Interviewer: The target is a RanBP2-type domain-containing protein from the Fusarium oxysporum species complex.

Target sequence: MPFNTLTPVVRGDHTHWRCCKLINGNICDTKNPMTDKTCSVCGIDRGIRSVALASNEDMLGVLASVDSEGREMWYYSITTNGTS

Starting minibinder: SESEEEEEDYERFIIIFVDLLFIIEKIGKSGKLDESVVKKLRRKLEELKELAEEFRDEVKDWIEFFKLYMKKYGIKDEIVKEILKIFKEVLKED

Predicted structure:
């Protein structure tokens, strides 16, 4: 089954997200738990470009879009063997 | 409708950039830019080229993001330069 598709379903190993907003010409890079929709440092809600992280900080995917109802669509790596 | 088609093109555009981000992550982990990775990078950039005129401002924003991202992950300067050269060659940017 391919993993490389847009999905509203959050993977079970997707525990954190990394804020990728630009702050004074630098990437914020703050790691936040998925239970928080707002970045603890910049105060901006999770949006496109946010990086999906496992608890060991492996990159799993990226927040690809948010629809008009606020539903987040994630794009996860299609590799099934954890090539990282 | 026309706005729905633009959203689908934007989703395709975002997916291409996410795939590029995964390729860059792989380069950062390996510390090298071998020919198989370069071929994958070029192929993905060719896909982006089809959408690049429609999303010119977004492409510029994402390229700047990639520059900062590569520095963040400690990719060697000579590799960063080569990747950016490939971006320029495929996308015909200055």
């Amino acid at each position: 089954m391919p993993f490389n598709t847009l999905t509203p379903v959050v993977r079970g190993d997707h525990t954190h997200w990394r804020c990728c907003k630009l702050i004074n010409g630098n990437i914020c890079d703050t790691k936040n738990p998925m239970t928080d929709k707002t970045c603890s440092v910049c105060g901006i809600d999770r949006g496109i470009r946010s990086v999906a992280l496992a608890s060991n900080e492996d990159m799993l995917g990226v927040l690809a879009s948010v629809d008009s109802e606020g539903r987040e669509m994630w794009y996860y790596s299609i590799t099934t063997n954890g090539t990282s | 409708s026309e706005s729905e088609e633009e959203e689908e093109d934007y989703e395709r555009f975002i997916i291409i950039f996410v795939d590029l981000l995964f390729i860059i992550e792989k380069i950062g982990k390996s510390g090298k830019l071998d020919e198989s990775v370069v071929k994958k990078l070029r192929r993905k950039l060719e896909e982006l080229k089809e959408l690049a005129e429609e999303f010119r401002d977004e492409v510029k924003d994402w390229i700047e993001f990639f520059k900062l991202y590569m520095k963040k992950y400690g990719i060697k300067d000579e590799i960063v330069k080569e990747i950016l050269k490939i971006f320029k060659e495929v996308l015909k940017e200055d």

All structures and binding effects discussed here are computed predictions, not measurements.

What happens when the first candidate makes the binder mutations Glu11→Arg, Phe22→Gln and Asp61→Glu?

Designer: It is predicted to bind worse, so the starting design remains the baseline. Originally, Glu11 rests against target Leu6, Phe22 covers target Met59, Leu60, Gly61 and Ser77, and Asp61 grazes target Arg49. The mutant cannot be placed reliably. Losing the aromatic ring may matter, but the three effects cannot be separated.

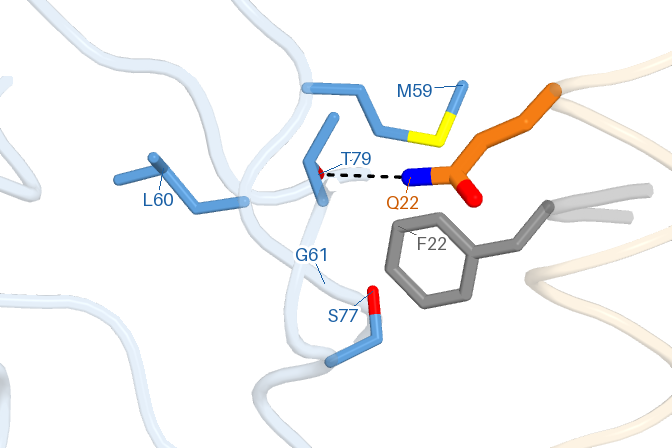
Phe22→Gln beside target Met59, Leu60, Gly61 and Ser77, with the old side chain gray, the new one orange and target residues blue. Throughout, dashed lines are the polar contacts of just the one model drawn; the discussion ignores those that don't recur across predictions.

Interviewer: What about Val18→Ile, in the binder's first helix?

Designer: That is predicted to bind better and becomes the baseline. Valine contacts target Val62 and Tyr75; isoleucine keeps both and also reaches Ala64. Its extra carbon probably fills a little spare room on this hydrophobic strand surface.

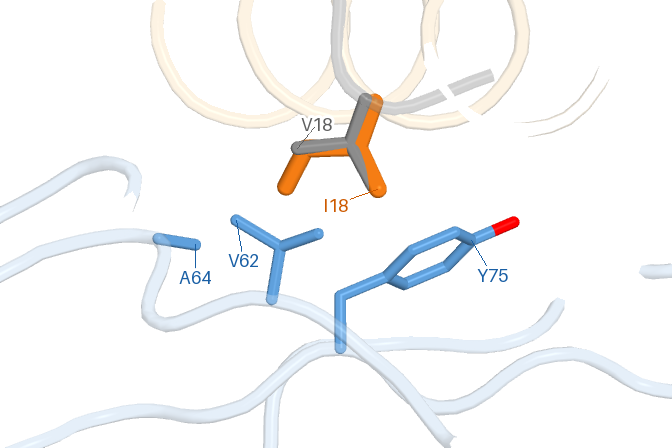
Val18→Ile with target Val62, Ala64 and Tyr75.

Interviewer: And Glu25→Lys, further along that helix?

Designer: This candidate is predicted to bind far worse and is dropped. Glu25 lies against target Met59, whereas the lysine version has no dependable bound arrangement. The charge is reversed, but the contacts do not explain why that hurts this baseline.

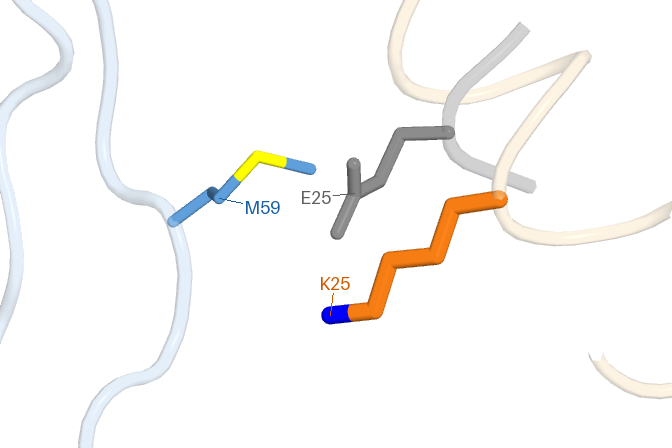
Glu25→Lys beside target Met59.

Interviewer: How does Ile15→Phe fare?

Designer: Predicted binding is far worse, so isoleucine stays. It fits against target Leu6 and Tyr75, and with phenylalanine no convincing complex emerges. Both are hydrophobic, so the rigid ring's size or shape may be the trouble.

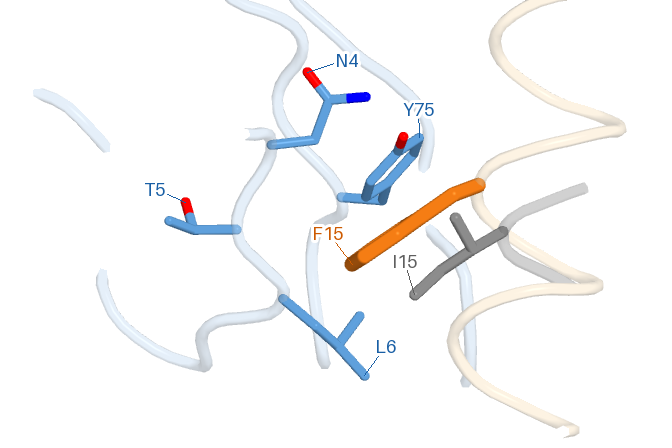
Ile15→Phe near target Asn4, Leu6 and Tyr75.

Interviewer: Suppose Asp19→Asn, Leu68→Phe and Tyr73→Leu come together.

Designer: The combination is predicted to bind better, and all three carry forward. In the binder's third helix, Phe68 keeps leucine's contacts with target Leu22 and Ile27 and adds Gly25. Asn19 only brushes target Tyr75, losing aspartate's hydrogen bond, while Leu73 gives up tyrosine's bond to target Arg18. Binder Lys72 takes over from Tyr69 against target Ile27, but also approaches the similarly charged Arg18. Broader packing may outweigh the losses, though no mutation can be credited alone.

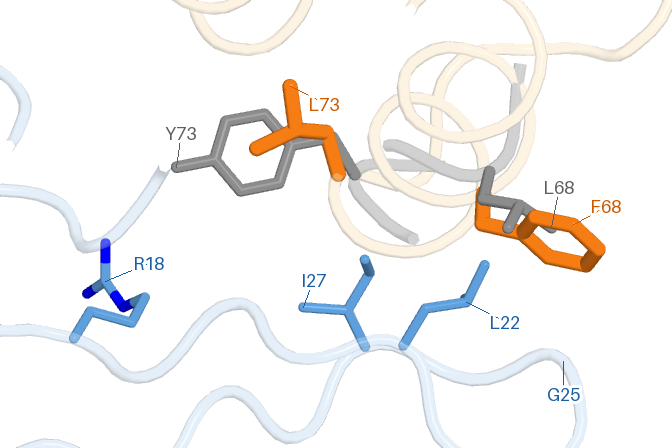
Leu68→Phe and Tyr73→Leu with target Arg18, Leu22, Gly25 and Ile27.

Interviewer: What does Ile14→Phe do in the first helix?

Designer: It is predicted to bind far worse and is discarded. The ring retains isoleucine's contact with target Ala64 and reaches Ile48. Elsewhere, binder Asp61 gains a salt bridge to target Arg49, while binder Lys72 loses its bridge to target Asp29 and leaves Arg18. These exchanges do not explain so large a decline; touching more of the target need not mean fitting better.

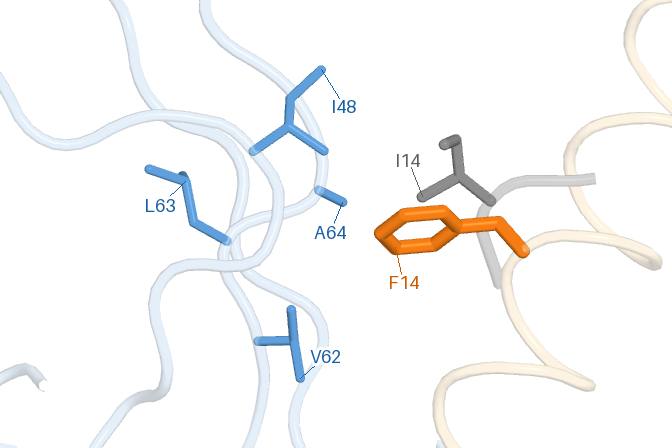
Ile14→Phe among target Ile48, Val62, Leu63 and Ala64.

Interviewer: And Phe65→Asn, in the third helix?

Designer: Binding is predicted to be far worse, leaving the baseline unchanged. Phe65 sits against target Cys20, Ile27 and Arg49, while the mutant's position is uncertain. A small polar amide probably cannot replace that broad nonpolar face.

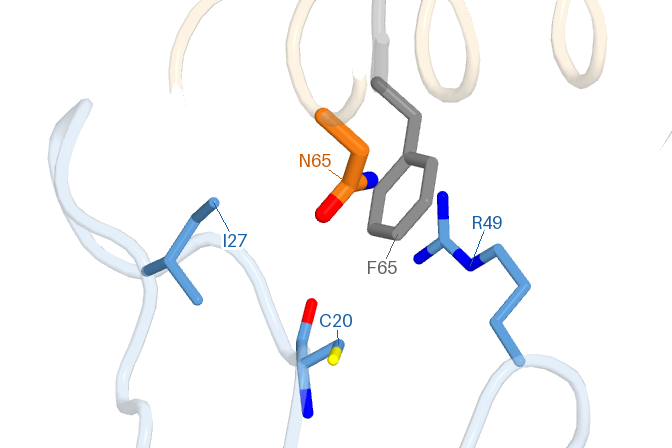
Phe65→Asn with target Cys20, Ile27 and Arg49.

Interviewer: One turn away, what comes of Trp62→Glu?

Designer: That too is predicted to bind far worse, and tryptophan stays. Its ring lies against target Arg49. Glutamate could in principle pair with arginine, yet no reliable complex results. This suggests that the large flat ring supplies something an opposite charge cannot.

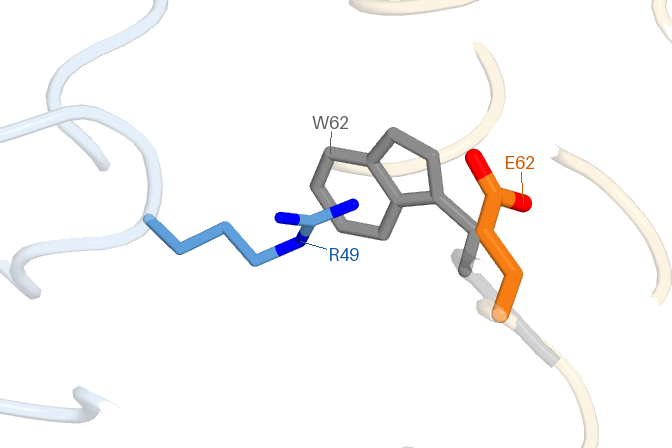
Trp62→Glu beside target Arg49.

Interviewer: How about Phe65→Asp?

Designer: Again the candidate is predicted to bind far worse and is set aside. The ring that covers target Cys20, Ile27 and Arg49 is gone, and the binder has no clear placement. With asparagine also faring badly, lost packing is a likelier common cause than charge.

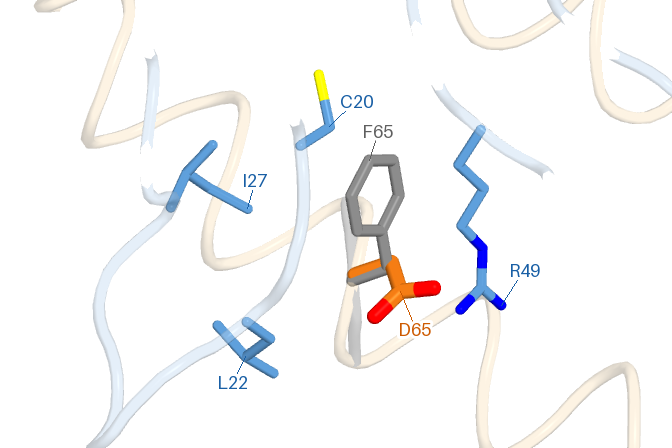
Phe65→Asp laid onto the earlier design's pose, with target Cys20, Leu22, Ile27 and Arg49.

Interviewer: What is the effect of Asn19→Leu?

Designer: It is predicted to bind worse, so Asn19 remains. Leucine settles against target Tyr75, which asparagine only skims, and binder Phe22 reaches that tyrosine too. Meanwhile, binder Lys72 loses contact with target Ile27. Position 19 may prefer a polar group, although the contacts give no clear reason.

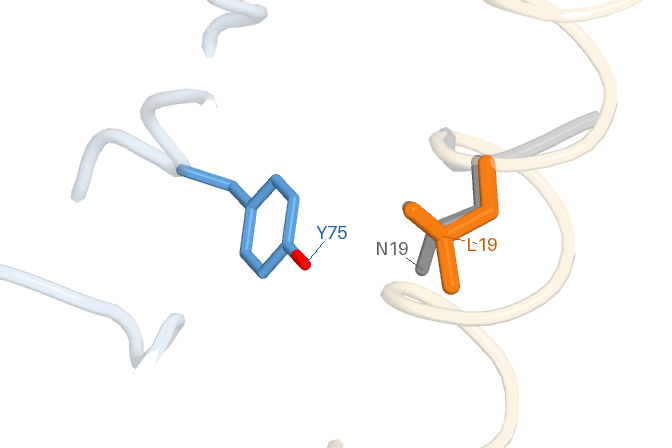
Asn19→Leu beside target Tyr75.

Interviewer: What if Phe22→Tyr, Phe68→Val and Lys72→Leu are combined?

Designer: The prediction is worse binding, and none is kept. Tyr22 stays on target Met59 and hydrogen-bonds to the backbone of Leu60 and Gly61, but loses phenylalanine's packing there and on Ser77. Val68 retains target Leu22, Gly25 and Ile27 and adds Asn26, while binder Tyr69 regains Ile27. Leu72 still touches target Ile27 and Asp29, but cannot form lysine's salt bridge to the latter. That loss or the altered aromatic packing could be responsible.

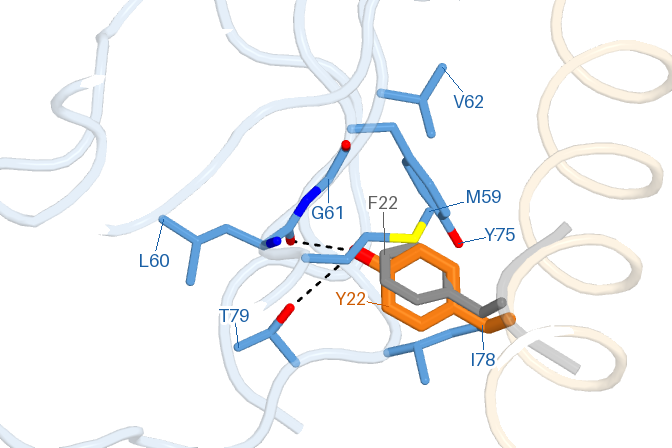
Phe22→Tyr near target Met59, Leu60, Gly61 and Tyr75.

Interviewer: And Phe22→Asn by itself?

Designer: This is predicted to bind worse, so phenylalanine stays. Instead of spanning target Met59 to Gly61 and Ser77, asparagine merely grazes Tyr75, and the binder shifts. Its Glu58 and Asp61 form salt bridges with target Arg49, and its Phe65 trades target Ile27 for Val51. Binder Glu25 leaves target Met59, and binder Phe68 leaves target Leu22. The ring at 22 thus seems to help seat both helices.

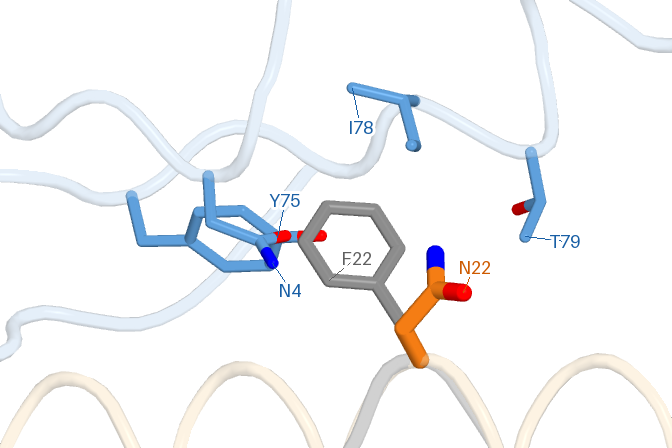
Phe22→Asn with the old binder laid onto the new pose, near target Asn4, Tyr75, Ile78 and Thr79.

Interviewer: How do Asn19→Trp and Phe68→Leu fare as a pair?

Designer: That candidate is predicted to bind far worse, and the baseline holds. Asn19's light touch on target Tyr75 and Phe68's packing on target Leu22, Gly25 and Ile27 give way to an uncertain arrangement. Leucine is tolerated at 68 in earlier baselines, making bulky tryptophan a suspect, but its effect is not isolated.

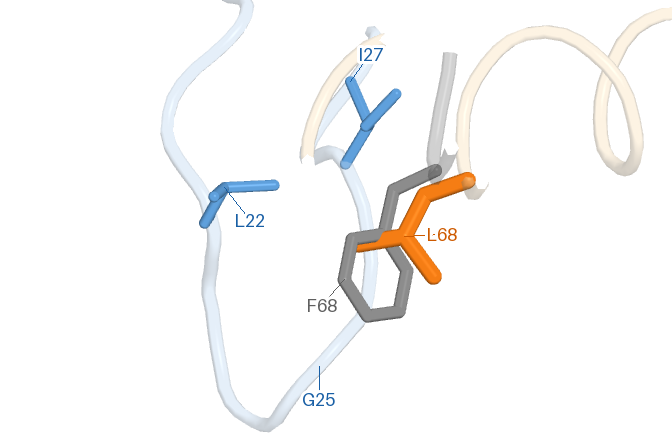
Phe68→Leu with target Leu22, Gly25 and Ile27.

Interviewer: What about Leu21→Met, Phe65→His and Phe68→Ser?

Designer: Predicted binding is far worse, so all are dropped. In the baseline, Leu21 meets target Met59, while the two phenylalanines cover the target patch around Cys20, Leu22, Ile27 and Arg49. The mutant has no trustworthy fit. Making both rings smaller and more polar plausibly undermines the third helix's packing, though methionine may contribute.

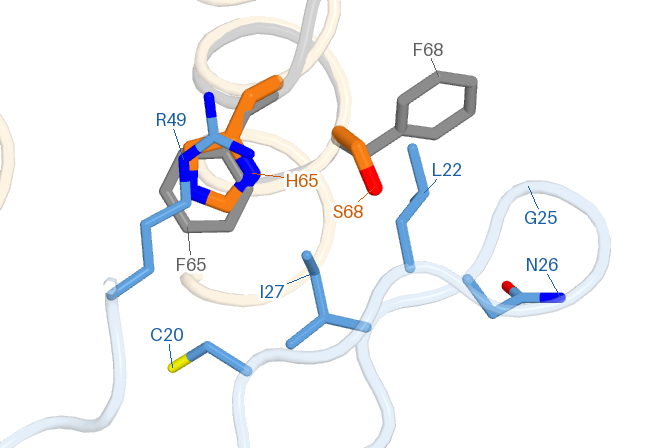
Phe65→His and Phe68→Ser laid onto the earlier design's pose, near target Cys20, Leu22, Ile27 and Arg49.

Interviewer: What does Glu25→Lys do on the present baseline?

Designer: Here it is predicted to bind far better, and it is adopted. Lysine keeps glutamate's packing on target Met59, hydrogen-bonds to its backbone and forms a salt bridge with target Asp58. Binder Asn19 gains a hydrogen bond to target Asn4, and binder Phe22 exchanges target Leu60 for Asn4 and Tyr75. Binder Glu11 and Phe65 lose target Leu6 and Ile27, respectively.

Interviewer: Why does the same mutation behave differently now?

Designer: A long, positive side chain appears to suit the target's Asp58 loop, provided the rest of the binder positions it. The two lysine candidates differ only by Asp19→Asn, Leu68→Phe and Tyr73→Leu, so something in that set changes its predicted effect. Which mutation matters is unresolved.

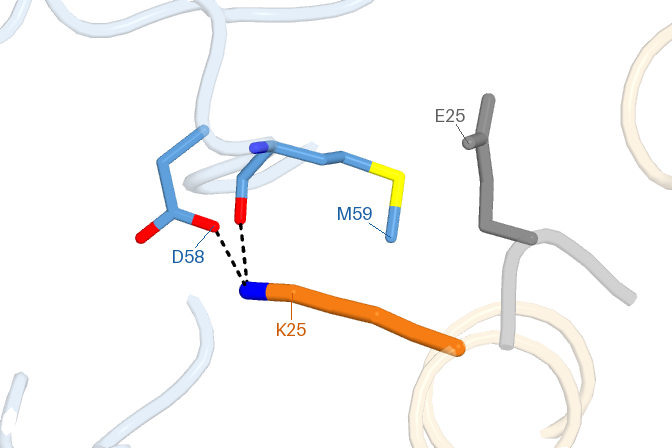
Glu25→Lys with target Asp58 and Met59.

Interviewer: What happens with Glu54→Met and Tyr69→Met?

Designer: The candidate is predicted to bind better and becomes the baseline. Position 54, in the binder's second helix, has no lasting contact with the target in either form. Tyr69 hydrogen-bonds to target Arg18 and touches Cys20 and Val51, whereas methionine keeps only Val51. The contacts do not explain the gain, and either mutation could be behind it.

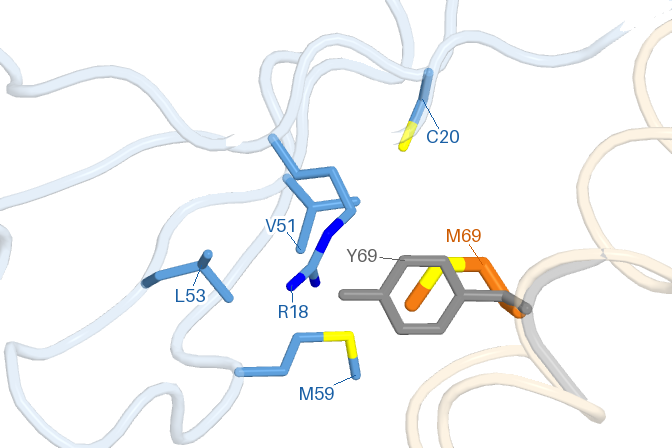
Tyr69→Met near target Arg18, Cys20 and Val51.

Interviewer: And Ile15→Leu, Asp61→Glu and Asp94→Asn?

Designer: That set is predicted to bind worse and is not kept. Leu15 retains target Tyr75 and adds Leu6. Glu61 forms a salt bridge with target Arg49, where aspartate only brushes Leu22 and Arg49, and the binder's terminal residue 94 makes no stable contact either way. However, binder Asn19 loses its hydrogen bond to target Asn4 and its packing on Tyr75, and binder Phe22 also loses Asn4. Those losses may outweigh the gains.

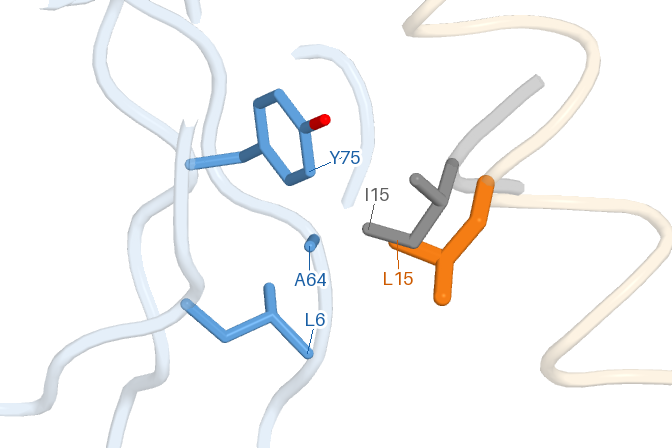
Ile15→Leu with target Leu6, Ala64 and Tyr75.

Interviewer: Which design comes out best overall?

Designer: The one carrying Val18→Ile, Asp19→Asn, Glu25→Lys, Glu54→Met, Leu68→Phe, Tyr69→Met and Tyr73→Leu. It is predicted to bind far better than the start, with a confidently modelled interface.

Its sequence: SESEEEEEDYERFIIIFINLLFIIKKIGKSGKLDESVVKKLRRKLEELKELAEMFRDEVKDWIEFFKFMMKKLGIKDEIVKEILKIFKEVLKED

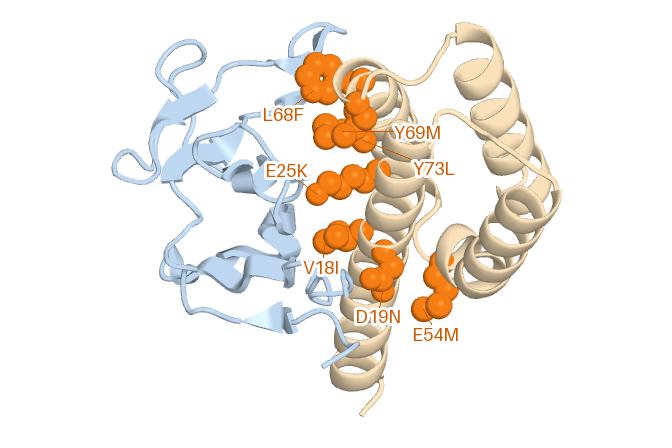
The whole final complex, with the target pale blue, the binder pale orange and side chains that differ from the start as orange spheres.

Interviewer: So what does this target want from a binder?

Designer: The predictions favor two helices with well-fitted hydrophobic faces. On the first, isoleucines at 14, 15 and 18 cover target Val62, Ala64 and Tyr75. Binder Leu21 and Phe22 meet target Met59, with the ring extending to Gly61 and Tyr75 through Ser77. Polar residues complete this face: Asn19 hydrogen-bonds to target Asn4 and Tyr75, and Lys25 pairs with target Asp58, a benefit seen only after the changes at 19, 68 and 73.

On the third helix, they favor aromatic rings: Trp62 against target Ile48 and Arg49, and Phe65 against target Cys20, Arg49 and Val51. Binder Phe68 and Met69 extend the packing over target Ile27 and Val51, though their support comes only from combined mutations.

The predictions argue against phenylalanine at 14 or 15, leucine at 19, and smaller polar or acidic replacements for the rings at 22, 62 and 65. They also discourage giving up established contacts for a salt bridge to target Arg49, since every candidate gaining one is predicted to bind worse.